Q: The starting design is a nanobody with this sequence: QVQLQESGGGLVQAGGSLRLSCAASGSTFSSYLMGWYRQAPGKLRELVAAITTDGEPLYADSVKGRFTISRDNAKNTVYLQMNSLKAEDTAVYYCNARRNLGGLSYKYWGQGTQVTVSS

Its target is a RelE/ParE family toxin from a Xanthobacter type II toxin-antitoxin system: MSFRLRATARRNIETIDAYLRAESPAAAVRTASRFLSTFERLSLFPYSGEPSSRPGVRVTAVPGTRYIVTYRVLPTRDVEVIAVIHSAQNRKT

Folding the sequences together gives this model.
């Protein structure tokens, strides 16, 4: 099993990185490492996140950050990362 | 390219301990998700434990609290400390290295080391 990033998730990560680099380059590096570690966990344990209100979409926190990941498990059991968003933006939508 | 060599398997009585090692050769060990899998006769290979590139350990439920995975990037080595061994832990244990780069998945396997737990 593996993971892949949807285009929206890649753009989210790029925007977050640009914001953090302007504030603290060290925080940007640490946050990118936490994102990767979370994707690696999902690739091994695809159901370790929680179901969301959207059918087939799961959510999980990125430890050590204020970000969450939304994702789905494909029929191949691979993980598709849909979005990376700030936890304050994780409202039922 | 990564080459993996397991060691530390053997025969042990139930309740005993073993420590497995996996030495990696090749470049960029620190960039790999490292894992231990096992396969008993007639069963599918299953994940036992993994350790992320950031050093976070992950465990299958069947081994939580008994097994500990660790990595030493300076020595290009991953370890599996196995305590409180049970007969159902008998299997060939395989080291695995995985890397996801730009949507491409690279996987490498060791040749395996036998662990046998006797009653």
């Amino acid at each position: 099993m593996s993971f892949r990033l949807r285009a929206t998730a890649r753009r989210n990560i790029e925007t977050i990185d640009a914001y953090l680099r302007a504030e603290s380059p060290a925080a940007a590096v640490r946050t990118a490492s936490r994102f990767l570690s979370t994707f690696e966990r999902l690739s091994l344990f695809p159901y370790s996140g929680e179901p969301s209100s959207r059918p087939g979409v799961r959510v999980t926190a990125v430890p050590g950050t204020r970000y969450i990941v939304t994702y789905r498990v494909l029929p191949t059991r691979d993980v598709e990362v849909i979005a990376v968003i700030h936890s304050a933006q994780n409202r039922k939508t | 390219q990564v080459q993996l060599q397991e060691s530390g398997g053997g025969l042990v009585q139930a309740g005993g301990s073993l420590r497995l090692s996996c030495a990696a050769s090749g470049s960029t060990f620190s960039s790999y998700l490292m894992g231990w899998y096992r396969q008993a006769p007639g069963k599918l290979r299953e994940l036992v434990a993994a350790i992320t590139t950031d050093g976070e350990p992950l465990y299958a439920d069947s081994v939580k609290g008994r097994f500990t995975i660790s990595r030493d990037n300076a020595k290009n080595t991953v370890y599996l400390q196995m305590n409180s061994l049970k007969a159902e832990d008998t299997a060939v244990y395989y080291c695995n290295a995985r890397r996801n780069l730009g949507g491409l998945s690279y996987k490498y396997w060791g040749q395996g080391t036998q662990v046998t737990v006797s009653s």

How does the nanobody sit on it?

A: Every structure and outcome here comes from computation, and none is measured. With each chain numbered sequentially, the binder lies mainly along the target helix spanning S33 to L44. Binder L33, L47 and L58 together cover target E40, R41, L44 and F45. In CDR2, T52 and E56 hydrogen-bond to target S37, T53 bonds to target E40, and D54 and E56 form salt bridges with target R34. In CDR3, R98 and N100 bond to the target backbone at M1 and F3. This design is our reference until a step improves on it.

Q: Compared with the reference, does the binder replacement L58R improve binding?

A: No, predicted binding declines sharply. The leucine rests against target R41 and F45, while the arginine variant cannot be placed reliably. A positive charge beside target R41 is a plausible cause.

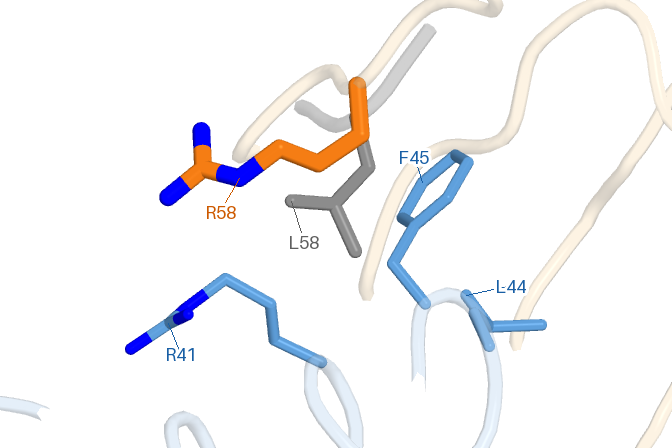
L58R is shown with target R41, L44 and F45, with the old side chain gray, the new one orange and target residues blue. Each close-up shows one of several predicted models, with close polar atoms joined by dashes; only those that persist from model to model count as bonds in the text.

Q: What does T53S/D54N do to binding?

A: It enhances predicted binding and becomes the reference. Binder S53 keeps both hydrogen bonds to target E40, though it loses threonine's packing. Binder N54 gives up the salt bridge to target R34, but adds a hydrogen bond to S33 and contact with S37. A neutral amide may suit those serines, although neither replacement can be credited alone.

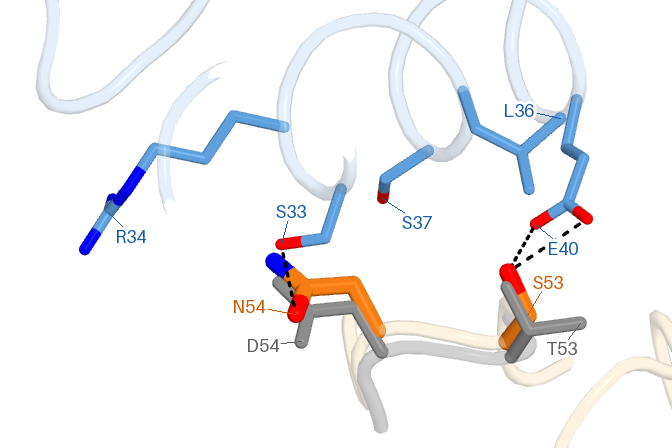
T53S/D54N is shown with target S33, R34, L36, S37 and E40.

Q: Suppose L33I/R98K is introduced. What happens?

A: Binding would probably weaken greatly. Binder I33 still meets target E40 but loses L44. K98 only grazes target M1 and L44, without arginine's bond to the M1 backbone. Binder N54 gains a bond to target S37, while both it and T52 lose some packing. Either replacement could be responsible.

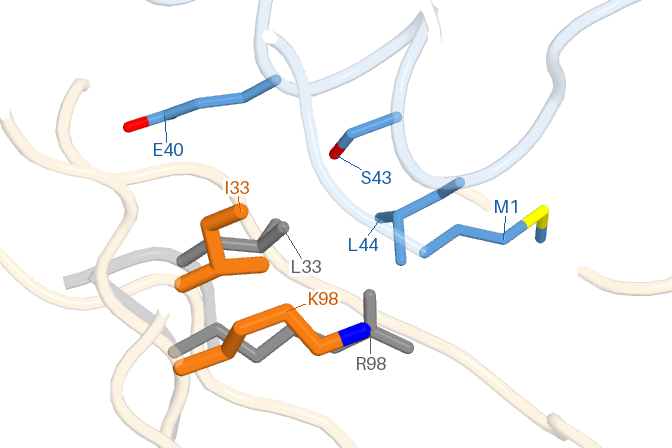
L33I/R98K appears beside target M1, E40, S43 and L44.

Q: Does L58I leave affinity intact?

A: No, predicted affinity drops steeply. Isoleucine touches target R41 and F45 just as leucine does, so the contacts don't explain the loss. Branching nearer the backbone may fit this surface less well.

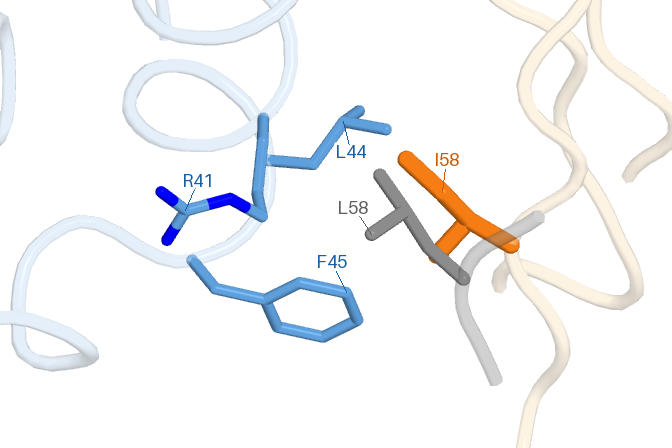
L58I is drawn with target R41, L44 and F45.

Q: Does the Y59A version bind better than the reference?

A: No, modelled binding is on a par, and Y59 stays. Both side chains merely brush target F45, which suggests that this ring adds little to the interface.

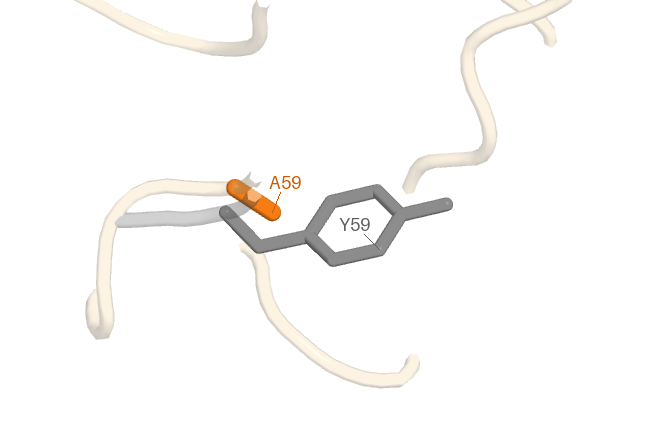
Y59A is shown with no target residue near enough to draw.

Q: How does S31W/N54E affect binding?

A: It severely impairs predicted binding, leaving no dependable pose. In the reference, binder S31 hardly reaches target E40, while N54 bonds to target S33 and lies against S33 and S37. The bulky tryptophan or the longer, charged glutamate could disturb that fit, but this step cannot separate them.

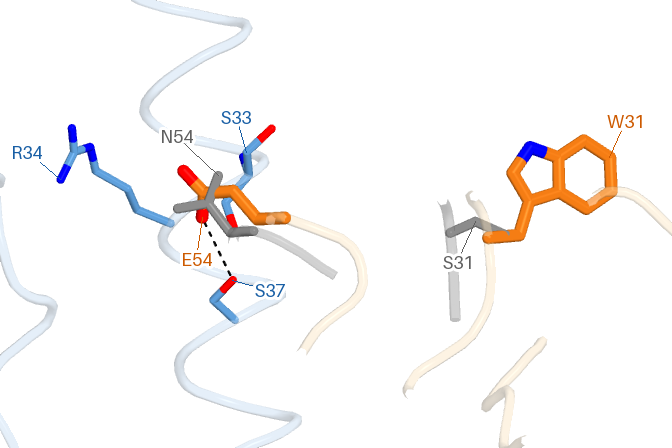
S31W/N54E is shown with target S33, R34 and S37.

Q: What would happen with L33F/N100H?

A: Binding would likely be much weaker. Binder F33 retains contact with target E40 and L44. H100 still touches target F3 but loses the hydrogen bond to its backbone, and binder N54 stops packing against target S33. Those losses may matter, as may the extra bulk at binder position 33.

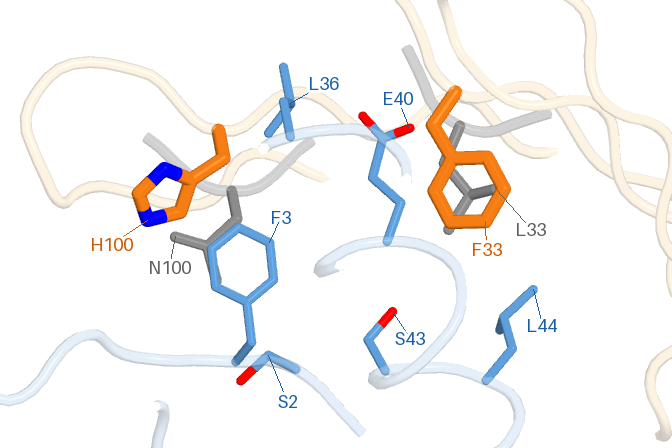
L33F/N100H appears with target S2, F3, L36, E40, S43 and L44.

Q: Is affinity preserved with N54F?

A: No, computed affinity falls a long way. Phenylalanine keeps touching target S33 but cannot hydrogen-bond to it, and the contact with target S37 disappears. These serines seem to prefer a compact polar partner.

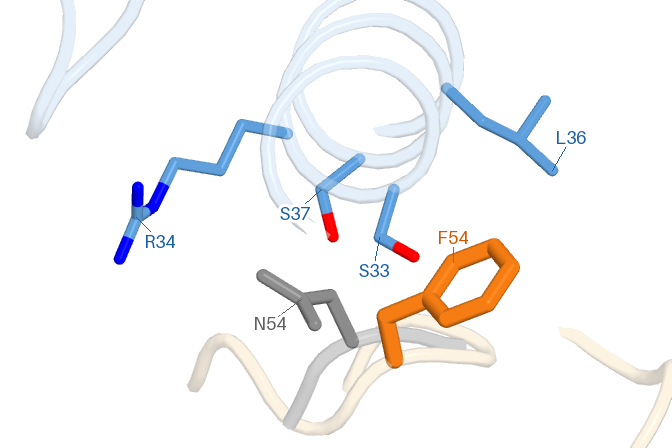
N54F is drawn with target S33, R34, L36 and S37.

Q: Does L58R/R98L improve on the reference?

A: No, predicted binding declines sharply, and no convincing pose emerges. The pair removes the leucine lying against target R41 and F45 and the arginine bonded to target M1. L58R is already damaging alone in the starting design, so the effect of R98L remains unclear.

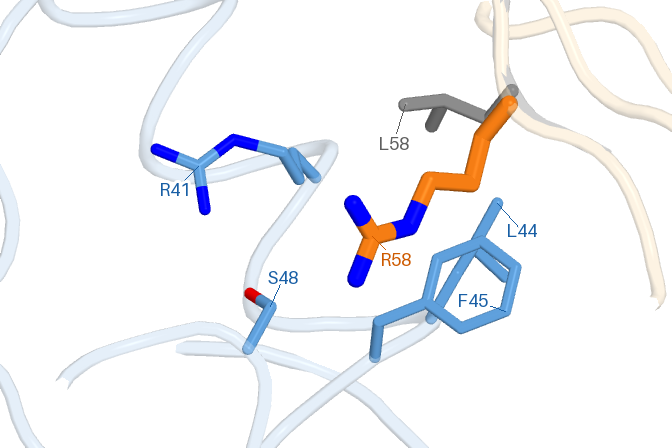
L58R is shown with the variant laid onto the earlier design's pose, beside target R41, L44, F45 and S48.

Q: What does L58T do?

A: It greatly impairs modelled binding, and the variant has no trustworthy placement. Threonine is shorter and more polar than leucine, so it may cover target R41 and F45 poorly. It also shares isoleucine's branching near the backbone.

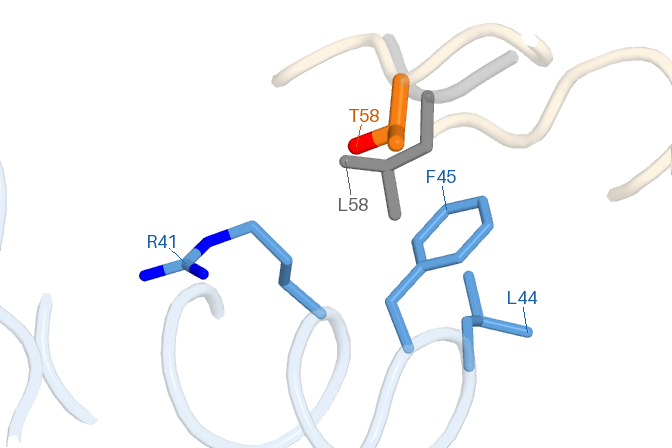
L58T appears beside target R41, L44 and F45.

Q: Suppose the binder carries K107D. What follows?

A: Binding would likely improve, and K107D joins T53S/D54N in the reference. Neither lysine nor aspartate makes lasting contact with the target, but binder G103 gains a backbone hydrogen bond to target S2. The charge reversal may act indirectly, through the shape of CDR3 or attraction to this arginine-rich target.

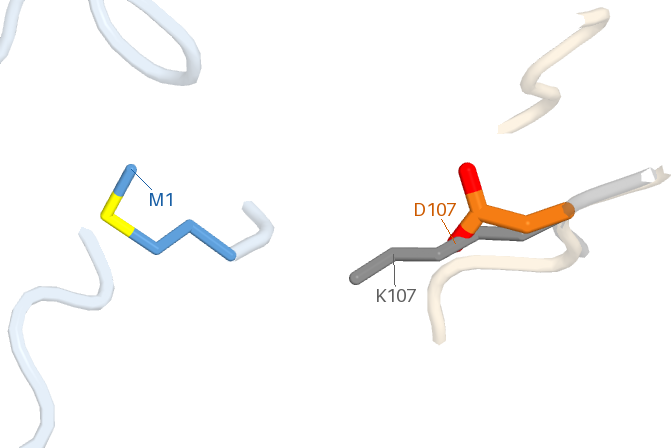
K107D is shown with target M1.

Q: Does E56H leave affinity intact?

A: No, predicted affinity drops heavily. In this reference, binder E56 hydrogen-bonds to target S37 and forms a salt bridge with target R41. Histidine makes neither and only skims S37, and binder G103 loses its bond to target S2. The carboxylate appears valuable in this setting.

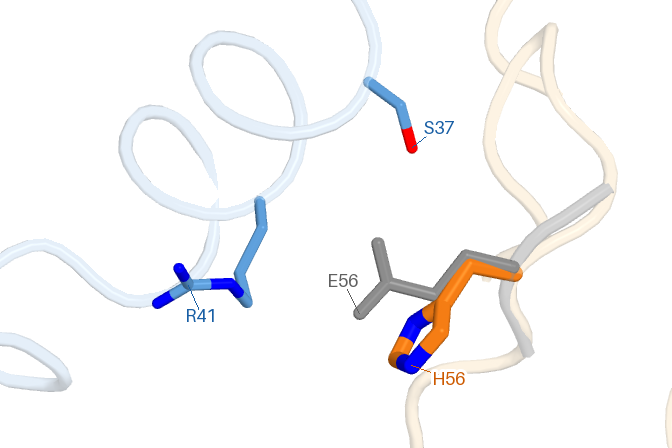
E56H is drawn with target S37 and R41.

Q: Against the reference, does S53H/N100F bind better?

A: Yes, predicted binding improves, and both replacements carry forward. Binder H53 keeps the bonds to target E40, adds one to S33, and lies against S33, L36, S37 and E40. Binder F100 gives up contact with target S2 and the bond to the F3 backbone, and rests against F3, E40 and S43. Broader coverage by the two rings may outweigh the accompanying loss of binder N54's packing and E56's salt bridge, though their separate shares are unknown.

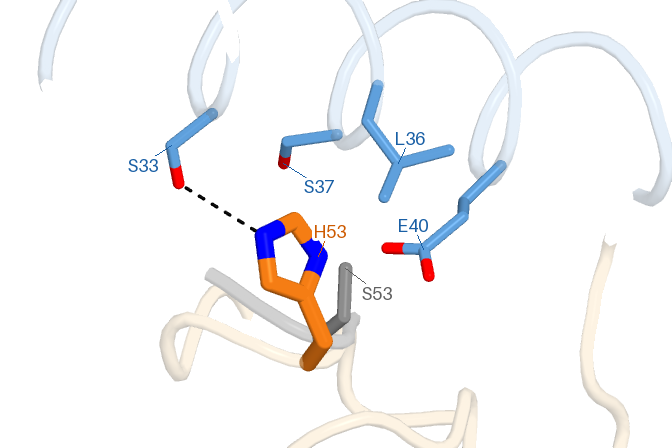
S53H appears with target S33, L36, S37 and E40.

Q: What does L58Y do to binding?

A: It enhances computed binding and enters the reference. Tyrosine meets the same target residues, R41 and F45, where its flat ring may suit the guanidinium and phenyl groups. Elsewhere, binder A50 gains contact with target L44, and R98 trades its bond to target M1 for bonds to the side chain and backbone of S43. Binder N54 loses its bond to target S33. Some of the benefit may come from this wider resettling.

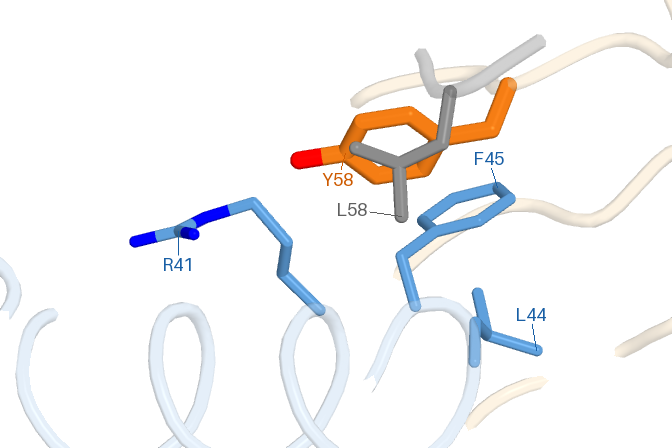
L58Y is shown with target R41, L44 and F45.

Q: What would happen if T52H were introduced?

A: Binding would probably weaken drastically. Binder T52 sits against target E40, and the histidine variant finds no reliable pose. There may be too little room for another ring next to binder H53.

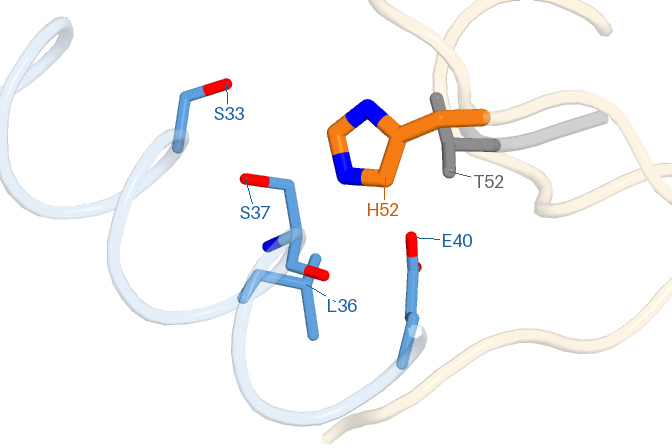
T52H is drawn with target S33, L36, S37 and E40.

Q: Does affinity hold with Y58A/R98K?

A: No, expected affinity drops sharply. Binder A58 touches target F45 but no longer R41, and K98 loses the bonds to target S43, only brushing M1 and L44. Binder F100 also loses target L36 and F39, and G103 its backbone bond to target L5. CDR3 seems to loosen, but either replacement could drive the loss.

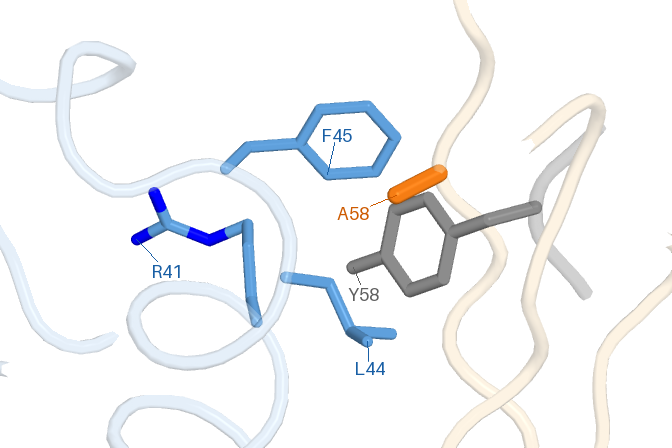
Y58A appears beside target R41, L44 and F45.

Q: Does the L104I version improve binding?

A: No, predicted binding is about level, so the reference keeps L104. Isoleucine retains contact with target R4 and adds M1, but touching the chain's end apparently brings little.

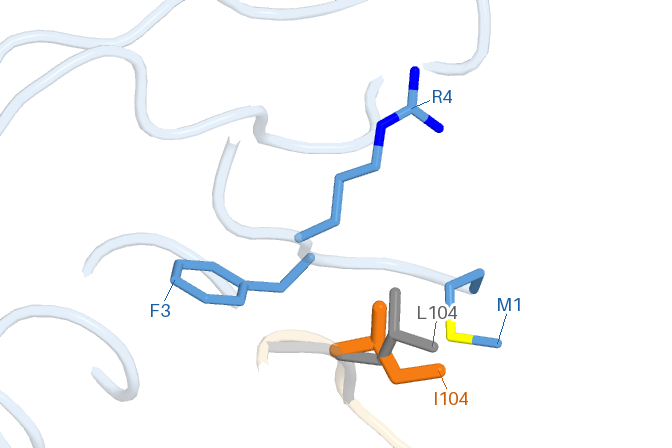
L104I is shown with target M1, F3 and R4.

Q: What is the effect of H53T/Y58L?

A: It strongly impairs predicted binding. Both positions return to their starting residues. Binder T53 holds target E40 but lacks histidine's contacts with S33, L36 and S37, while L58 still meets target R41 and F45. Binder T52 regains target S37, and N54 moves its bond from target S37 to S33. However, binder A50 loses target L44, and R98 loses its bond to the target S43 backbone. The result fits the earlier gains without isolating either ring.

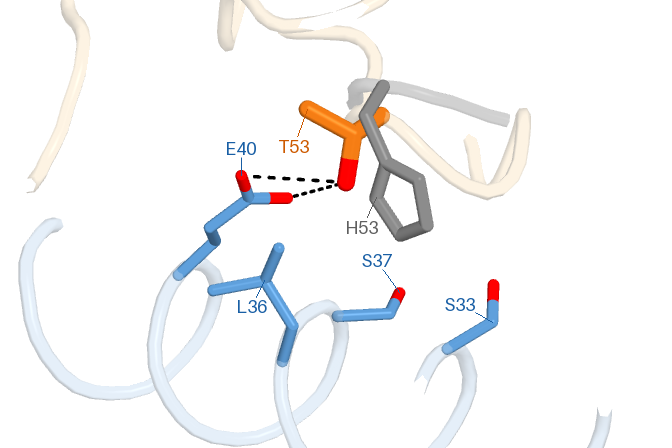
H53T is drawn with target S33, L36, S37 and E40.

Q: Which design comes out best overall?

A: The one carrying T53H/D54N/L58Y/N100F/K107D, which has a confidently modelled interface and is predicted to bind far better than the start: QVQLQESGGGLVQAGGSLRLSCAASGSTFSSYLMGWYRQAPGKLRELVAAITHNGEPYYADSVKGRFTISRDNAKNTVYLQMNSLKAEDTAVYYCNARRFLGGLSYDYWGQGTQVTVSS

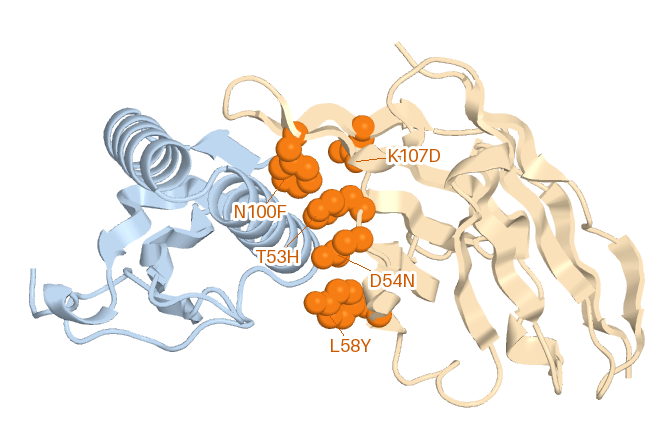
The final complex shows the target in pale blue and the binder in pale orange, with side chains that differ from the start as orange spheres.

Q: What does this target want from a binder?

A: The predictions favor hydrogen bonding along the target's S33, S37 and E40, with nonpolar cover for its L44 and F45. Binder H53 and a compact polar N54 supply the bonds, beside a small T52. Binder L33, L47, A50 and Y58 supply the cover. At position 58, tyrosine outperforms leucine, which far outperforms isoleucine, threonine and arginine.

In CDR3, the favored design has R98 bonding to target S43 and an aromatic F100 against target F3, L36, F39, E40 and S43. Binder G103 and S105 pair backbone to backbone with the target strand at L5 and F3, and either leucine or isoleucine serves between them. Aspartate is preferred to lysine at binder position 107, despite making no steady contact.

The predictions disfavor histidine at binder position 52 and phenylalanine at 54, as well as histidine at 56, at least while E56 holds its salt bridge. They also suggest keeping binder S31, L33 and R98, though that evidence comes only from paired replacements.